The target is the molybdopterin synthase sulfur carrier subunit from Pezizomycotina: MSTSTTFQIHYFASASTYTGKQTERLPAPLPLPQLFDTLESMYPGIKEKVLTSCGVSLGDEYVDVEADIQVMIHPGDEVAVIPPVSSG

The starting design is a 90-residue minibinder: SSSERFVRTVIEIIMMLTEEMLKKVNKENIDSIISSVKEYIEVFEELADYYYNKGDYDLVDMLEDQIKEWEKKLKSLKKKKLFYFLKANQ

Folding the sequences together gives this model.
């Protein structure tokens, strides 16, 4: 997909294992609050098993997918799903 | 560039998370913290591979510098784990 209609998402650790991918391009624009549901539709079970405790970066910001309800992921953006701090 | 800002932001987030973990290291949580540090090294390695394949070698160098720094943290944690083990066996 071209960068004019997609954004790049990067997966690490358990997210990479669950998706079977290091990275992929997804259709943009996408409202940030819809990110985890979009991933769930593509990878059933990922919300509960992986994403619950992950952080998300969008471009140059650490974002909160539940609280930042007005944030939009735009074409050409880069997103990282960051592994959680281990709870010990 | 936007990729440079993205990479720096990922590094900054992981630095913040790591520093908070390291303040709390103890005998009970050190294995868990070591596991988290290994996962963060994986983040940097995977991003470095991605940008290497895109030909952005300045970002690769930046990420490799972070890998070296986190490897030092990992080595220090493993030494501390050994200390906890030796103390417990006295």
């Amino acid at each position: 997909m071209s960068t004019s209609t997609t954004f790049q998402i990067h997966y690490f650790a358990s997210a990479s294992t669950y998706t079977g991918k290091q990275t992929e391009r997804l259709p943009a624009p996408l409202p940030l609050p819809q990110l985890f549901d979009t991933l769930e539709s593509m990878y059933p079970g990922i919300k509960e098993k992986v994403l619950t405790s992950c952080g998300v970066s969008l471009g140059d910001e650490y974002v909160d997918v539940e609280a930042d309800i007005q944030v939009m992921i735009h074409p050409g953006d880069e997103v990282a799903v960051i592994p959680p701090v281990s709870s010990g | 560039s936007s990729s440079e800002r993205f990479v720096r932001t990922v590094i900054e987030i992981i630095m913040m998370l790591t520093e908070e973990m390291l303040k709390k290291v103890n005998k009970e949580n050190i294995d868990s913290i070591i596991s988290s540090v290994k996962e963060y090294i994986e983040v940097f390695e995977e991003l470095a591979d991605y940008y290497y394949n895109k030909g952005d070698y300045d970002l690769v160098d930046m990420l490799e510098d972070q890998i070296k720094e986190w490897e030092k943290k990992l080595k220090s944690l493993k030494k501390k784990k050994l200390f906890y083990f030796l103390k417990a066996n006295q």

Two binder helices cover a site that includes the target's His10 and Phe12, a loop carrying Asp60 and Tyr62, and a tail running through Pro83, Val85 and Ser86. All structures and outcomes here are computed, not measured. Each round mutates the template, the best design so far.

## Round 1

Binder Asn26 makes no steady contact, Val43 touches target Phe12 and Pro83, and binder Tyr50 lies against target His10 and Thr23. What do N26T, V43I and Y50R do together?

They bring a large predicted loss. Thr26 stays free, Ile43 keeps valine's partners, and Arg50 hydrogen-bonds to target His10 and nearby backbone. These contacts reveal no clear culprit.

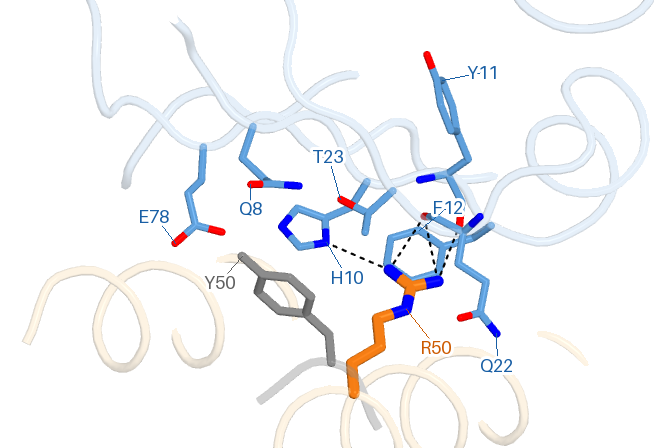
Y50R, with the old side chain gray, the new one orange, and target residues including His10, Gln22 and Thr23 blue. Each close-up shows one of several predicted models, with close polar atoms joined by dashes; a bond that most other predictions lack is treated as absent in the text.

## Round 2

Binder Phe6 nestles among target His10, Gly59, Glu78, Val79 and Ala80. How does F6R fare?

It is predicted to bind far more weakly, and the complex cannot be modelled reliably. Burying a charge here is probably costly.

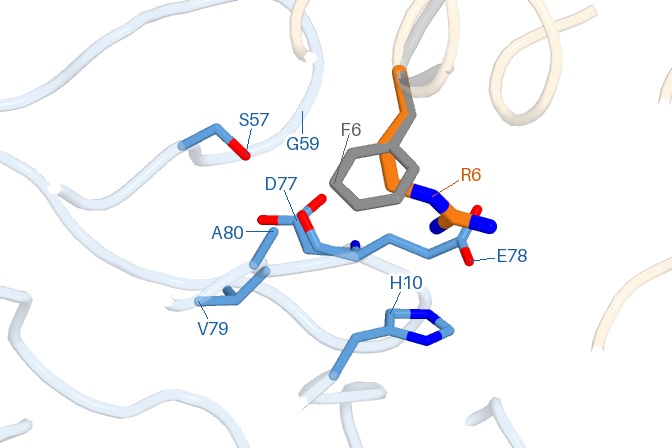
F6R overlaid on the template's pose, near target His10 and Glu78.

## Round 3

Binder Ile14 grazes target Ile82. What if I14Y joins F6Y and V43M, at the positions facing target His10 and Phe12?

Predicted affinity falls steeply. With the binder's placement uncertain, contacts cannot apportion blame.

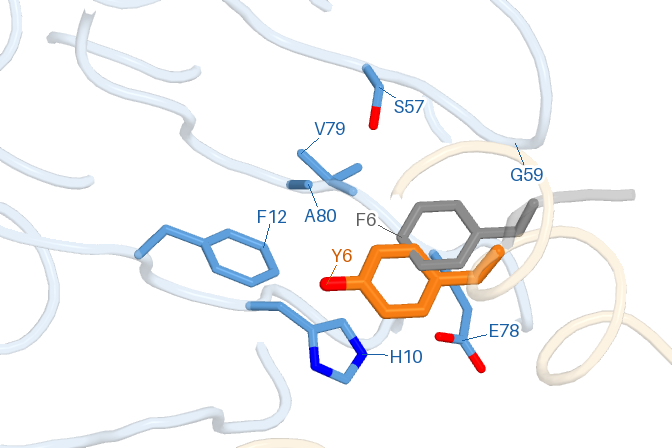
F6Y beside target His10, Phe12 and Glu78.

## Round 4

What about F6Y alone, which adds a hydroxyl to the ring beside target His10 and Ala80?

This is predicted to be very harmful, leaving no dependable binding geometry. The hydroxyl may lack room or a hydrogen-bond partner.

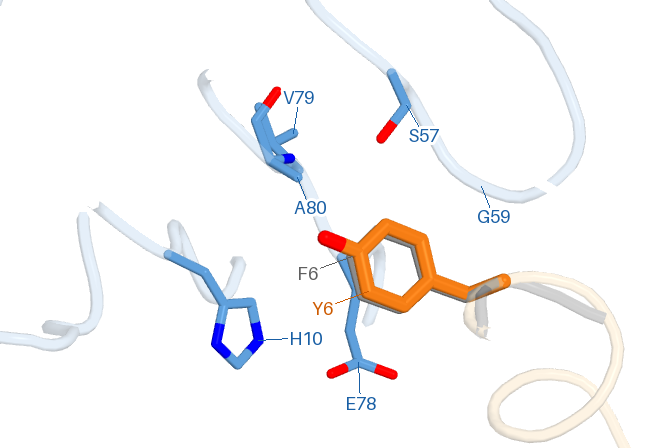
F6Y superimposed on the template's pose, among target His10, Gly59 and Ala80.

## Round 5

F6L puts a smaller hydrophobic side chain in the same niche. Which way does binding move?

The predicted loss is large. Leu6 reaches target His10, Glu78 and Val79 but not Gly59 or Ala80, suggesting that it underfills the space in this template.

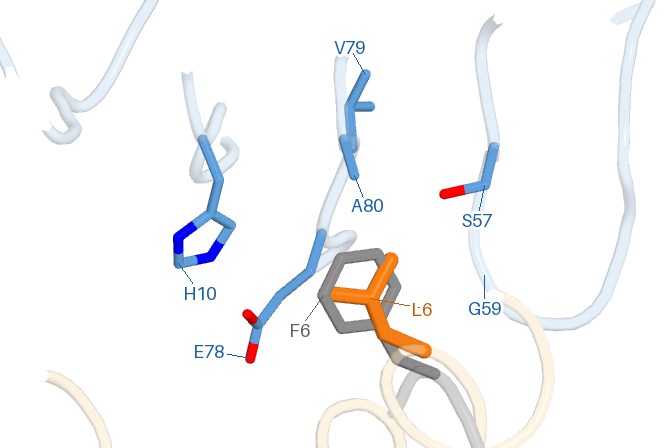
F6L with target His10, Glu78 and Val79.

## Round 6

Binder Leu47 rests on target Phe12, binder Asp49 brushes target Gln22, and binder Tyr50 meets target His10 and Thr23. What follows from L47F, D49K and Y50L?

The trio is expected to reduce affinity greatly. Phe47 retains target Phe12, but neither Lys49 nor Leu50 holds a contact. Losing tyrosine's packing may contribute.

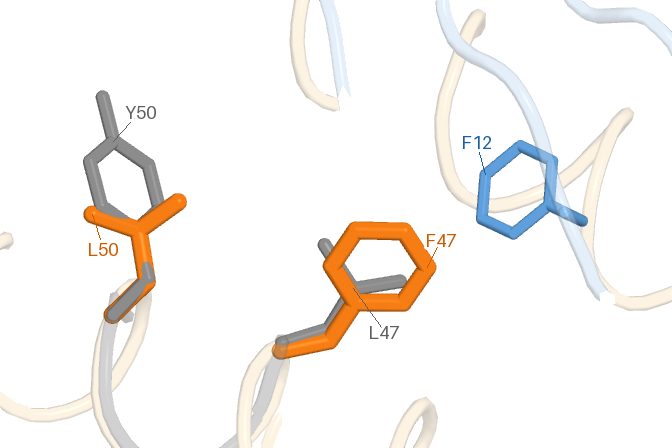
Y50L and L47F near target Phe12, with the old binder overlaid on the new pose.

## Round 7

Can flexible methionine, through F6M, replace the ring that spans target His10 to Ala80?

The variant is predicted to bind more weakly, though the drop is milder than with leucine. Met6 keeps only target Glu78, so contacts do not explain that order.

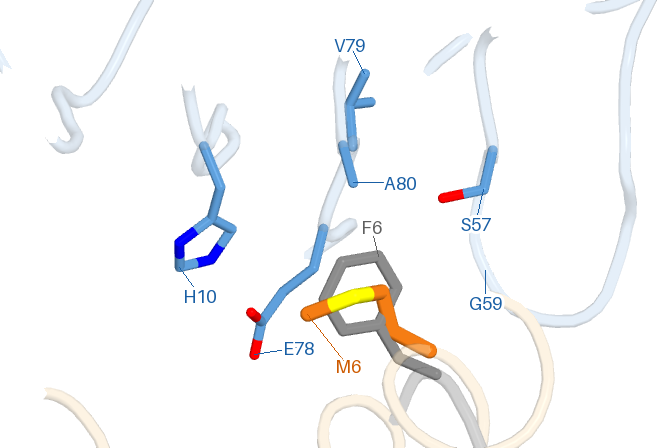
F6M near target His10, Glu78 and Ala80.

## Round 8

In the second helix, binder Tyr40 leans on target Pro83. What does Y40M do?

It causes a large predicted loss, with no trustworthy placement of the binder. Aromatic rings stack well against proline, and methionine probably cannot supply that flat face.

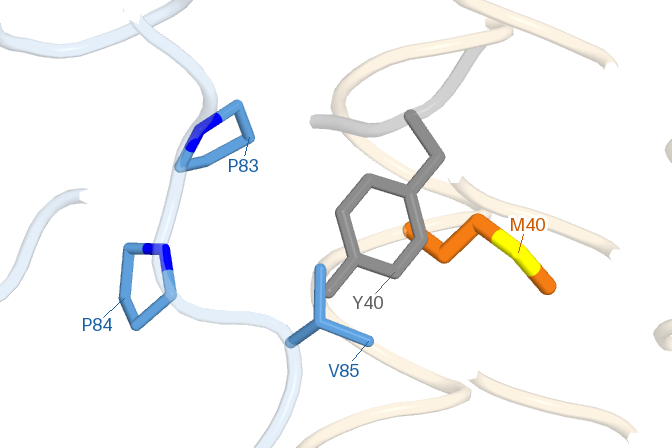
Y40M beside target Pro83, Pro84 and Val85.

## Round 9

L47A trims a side chain that touches target Phe12. Does it matter?

The trim is predicted to be very harmful. Ala47 scarcely reaches the ring, likely leaving a gap in the hydrophobic packing.

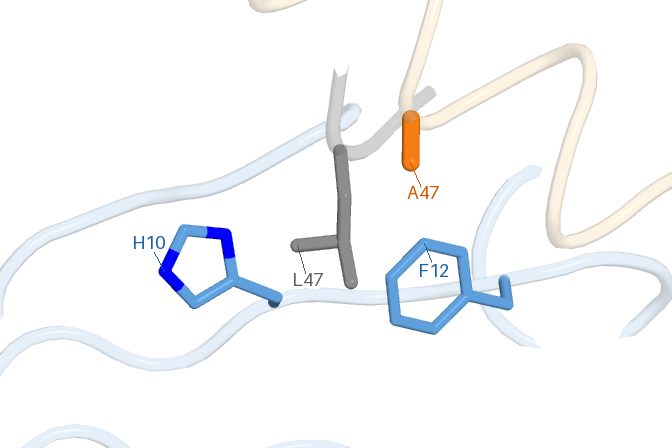
L47A with target His10 and Phe12.

## Round 10

Binder Val43 bridges target Phe12 and Pro83. What happens with V43M alone?

Binding is predicted to be much weaker. Met43 trades target Pro83 for Ala13, while binder Leu17, Ser36 and Tyr40 each lose a tail contact. The longer side chain may displace the target's tail.

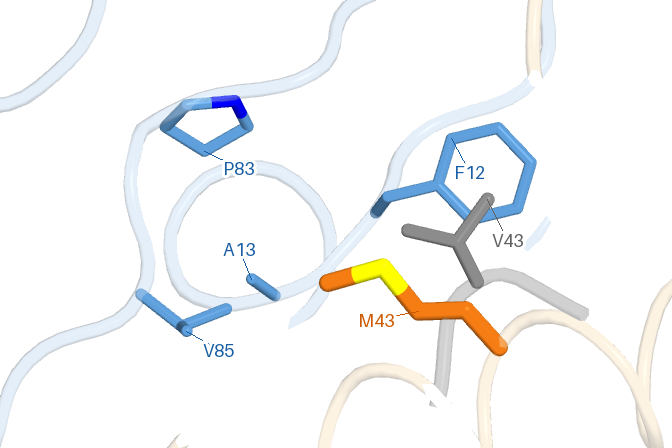
V43M among target Phe12, Ala13 and Pro83.

## Round 11

Binder Glu12 has no steady partner, Glu46 touches target Phe12, and binder Tyr50 meets target His10 and Thr23. What do E12R, E46Q and Y50R bring?

They give a predicted gain, and all three enter the template. Arg12 hydrogen-bonds to the backbone of target Asp60, Gln46 to that of target Tyr11 and Ala13, and Arg50 to target His10 and Gln22. Binder Phe6 also loses touch with target Glu78.

Replacing two acids with hydrogen-bond donors plausibly suits exposed carbonyls and an acidic loop. No mutation earns sole credit, and Y50R also appeared in round 1's predicted loss.

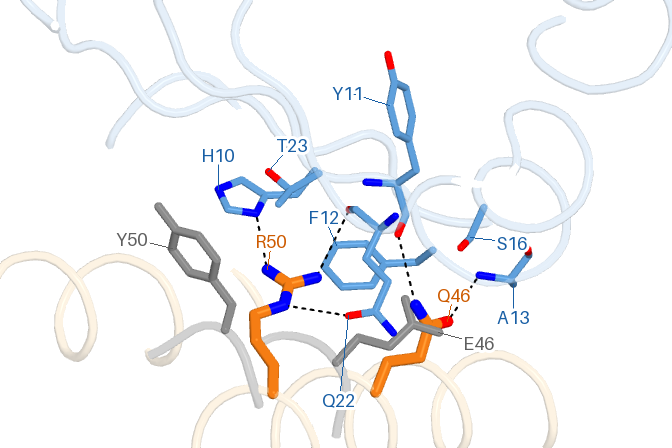
E46Q and Y50R with target His10, Tyr11, Ala13 and Gln22.

## Round 12

Binder Ser36 skims target Pro84, Val85 and Ser86. How does the added bulk of S36L play out?

It is expected to reduce affinity sharply. Leu36 settles against target Pro84 and Val85, but binder Ile13 loses target Ser57 and binder Tyr40 loses a hydrogen bond. Leucine may wedge the surfaces apart.

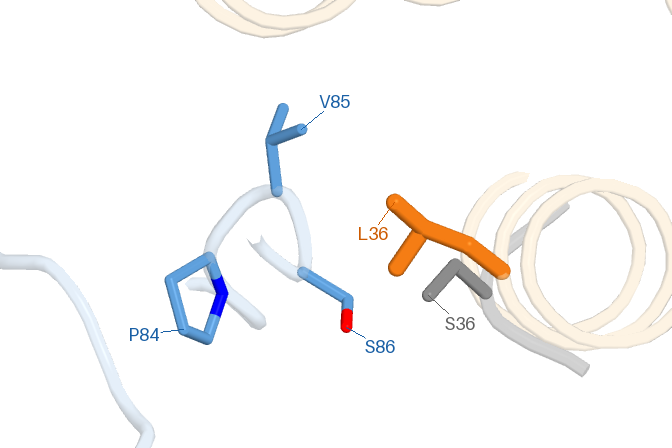
S36L beside target Pro84, Val85 and Ser86.

## Round 13

Binder Phe6 now touches target His10, Phe12 and Ala80. What does F6L do in this template?

This time the design is predicted to bind more tightly, and Leu6 is kept. It touches only target His10, while binder Ser36 gains a hydrogen bond to the backbone of target Pro84 and several other hydrogen bonds disappear. The contacts do not explain the gain, but the contrast with round 5 suggests that round 11's mutations change what this position needs.

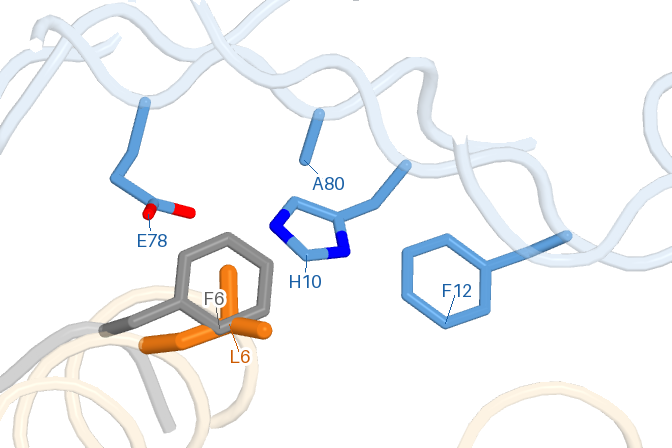
F6L with target His10, Phe12 and Ala80.

## Round 14

Binder Asn29 brushes target Ser86 and Gly88, while binder Glu42 and Leu47 rest on target Ala13 and Phe12, respectively. Where do N29Q, E42D and L47F lead?

They lead to a large predicted loss. Gln29 has no steady contact, Asp42 hardly reaches target Ala13, and Phe47 stays on target Phe12. Binder Arg50 loses its bond to target His10. Crowding by Phe47 is possible, though never tested alone.

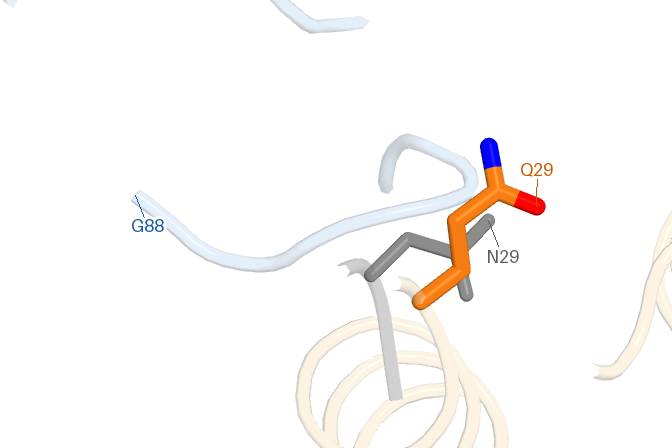
N29Q near target Gly88.

## Round 15

Binder Val10 grazes target Ala80, binder Met21 covers target Val85 and Ser86, and binder Val43 spans target Phe12 and Pro83. What comes of three aromatics, V10Y, M21W and V43Y?

Predicted binding weakens drastically, and no reliable arrangement emerges. The combined bulk probably does not fit.

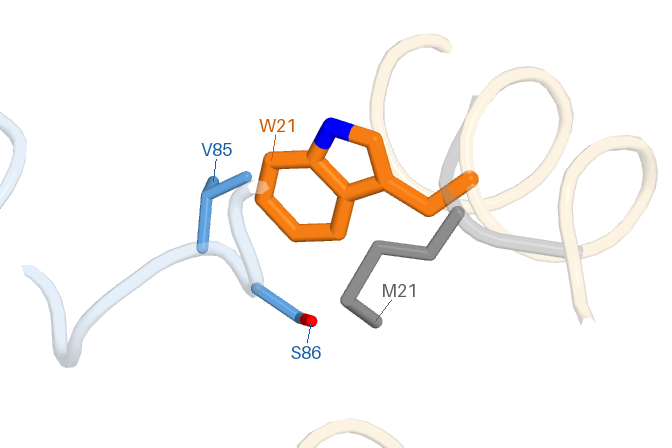
M21W overlaid on the template's pose, beside target Val85 and Ser86.

## Round 16

Binder Asp31, in the second helix, has no lasting target contact. Does D31S change anything?

It is predicted to be harmless but no improvement, so the template stands. Ser31 likewise has no steady partner, which probably explains the tie, although binder Tyr40 loses a hydrogen bond.

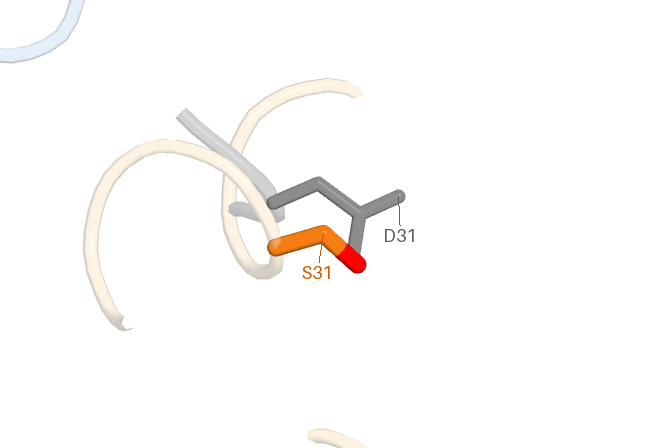
D31S, with no target residue close enough to draw.

## Round 17

Binder Arg12 bonds to the backbone of target Asp60, while binder Ile33 and Glu39 touch target Ser86 and Pro83, respectively. How do R12K, I33E and E39P fare?

Together they are predicted to be very harmful. Lys12 and Pro39 keep those partners, but Glu33 only skims the tail, and binder Met21, Ser32 and Ser36 lose contacts there. Proline may distort the helix, or the new charge may disrupt packing.

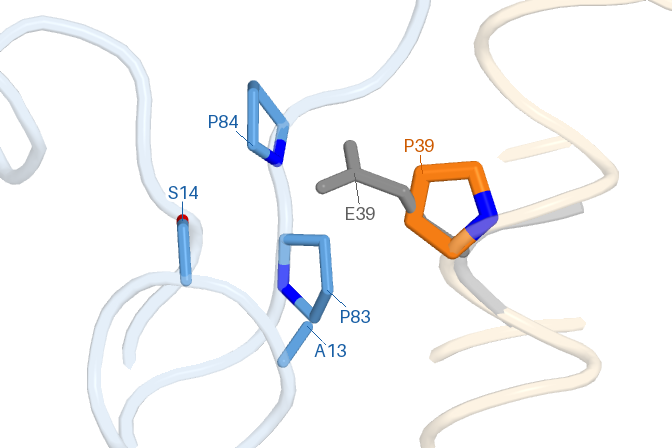
E39P near target Ala13, Pro83 and Pro84.

## Round 18

Binder Tyr40 lies on target Pro83 and hydrogen-bonds to the backbone of Pro84. What happens when Y40F removes its hydroxyl?

The mutation is expected to enhance affinity and joins the template. Phe40 contacts both target Pro83 and Val85. Set beside Y40M in the starting design, this suggests that the nonpolar patch needs the ring more than the hydrogen bond.

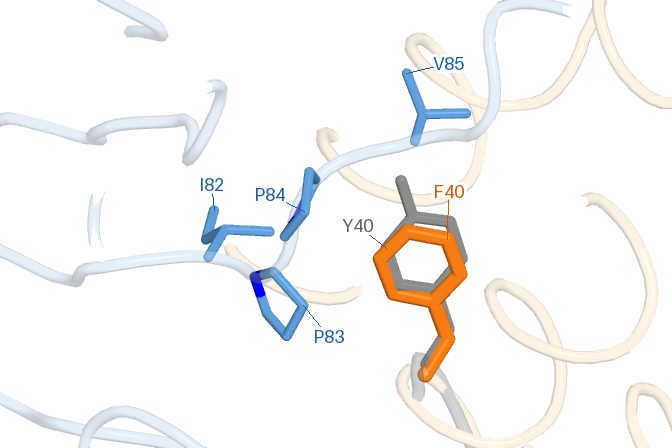
Y40F with target Pro83, Pro84 and Val85.

## What the target wants

The best design carries F6L, E12R, Y40F, E46Q and Y50R, and is predicted to bind far more tightly than the start: SSSERLVRTVIRIIMMLTEEMLKKVNKENIDSIISSVKEFIEVFEQLADRYYNKGDYDLVDMLEDQIKEWEKKLKSLKKKKLFYFLKANQ

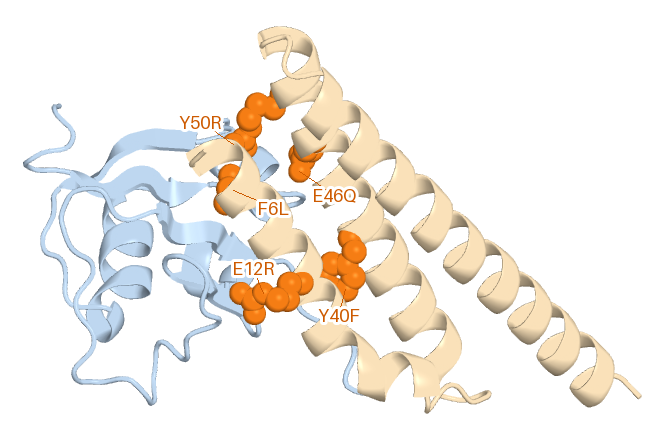
The final complex, with the target pale blue, the binder pale orange and the mutated side chains as orange spheres.

The predictions favor a closely fitted hydrophobic center. On the binder, that means compact Val43 between target Phe12 and Pro83, Leu47 reaching target Phe12, and aromatic Phe40 against target Pro83 and Val85. Binder Ile13, Met16 and Leu17 cover target Tyr62, though no round tests them.

Around that center they favor hydrogen-bond donors, with binder Arg12, Gln46 and Arg50 supported as a set, and a small residue at binder position 36. Binder position 6 does best with a nonpolar side chain matched to its context: phenylalanine at first, leucine once those donors are present.

They disfavor arginine or tyrosine at binder position 6, extra bulk at 36 or 43, trimming 47 to alanine, and losing the ring at 40.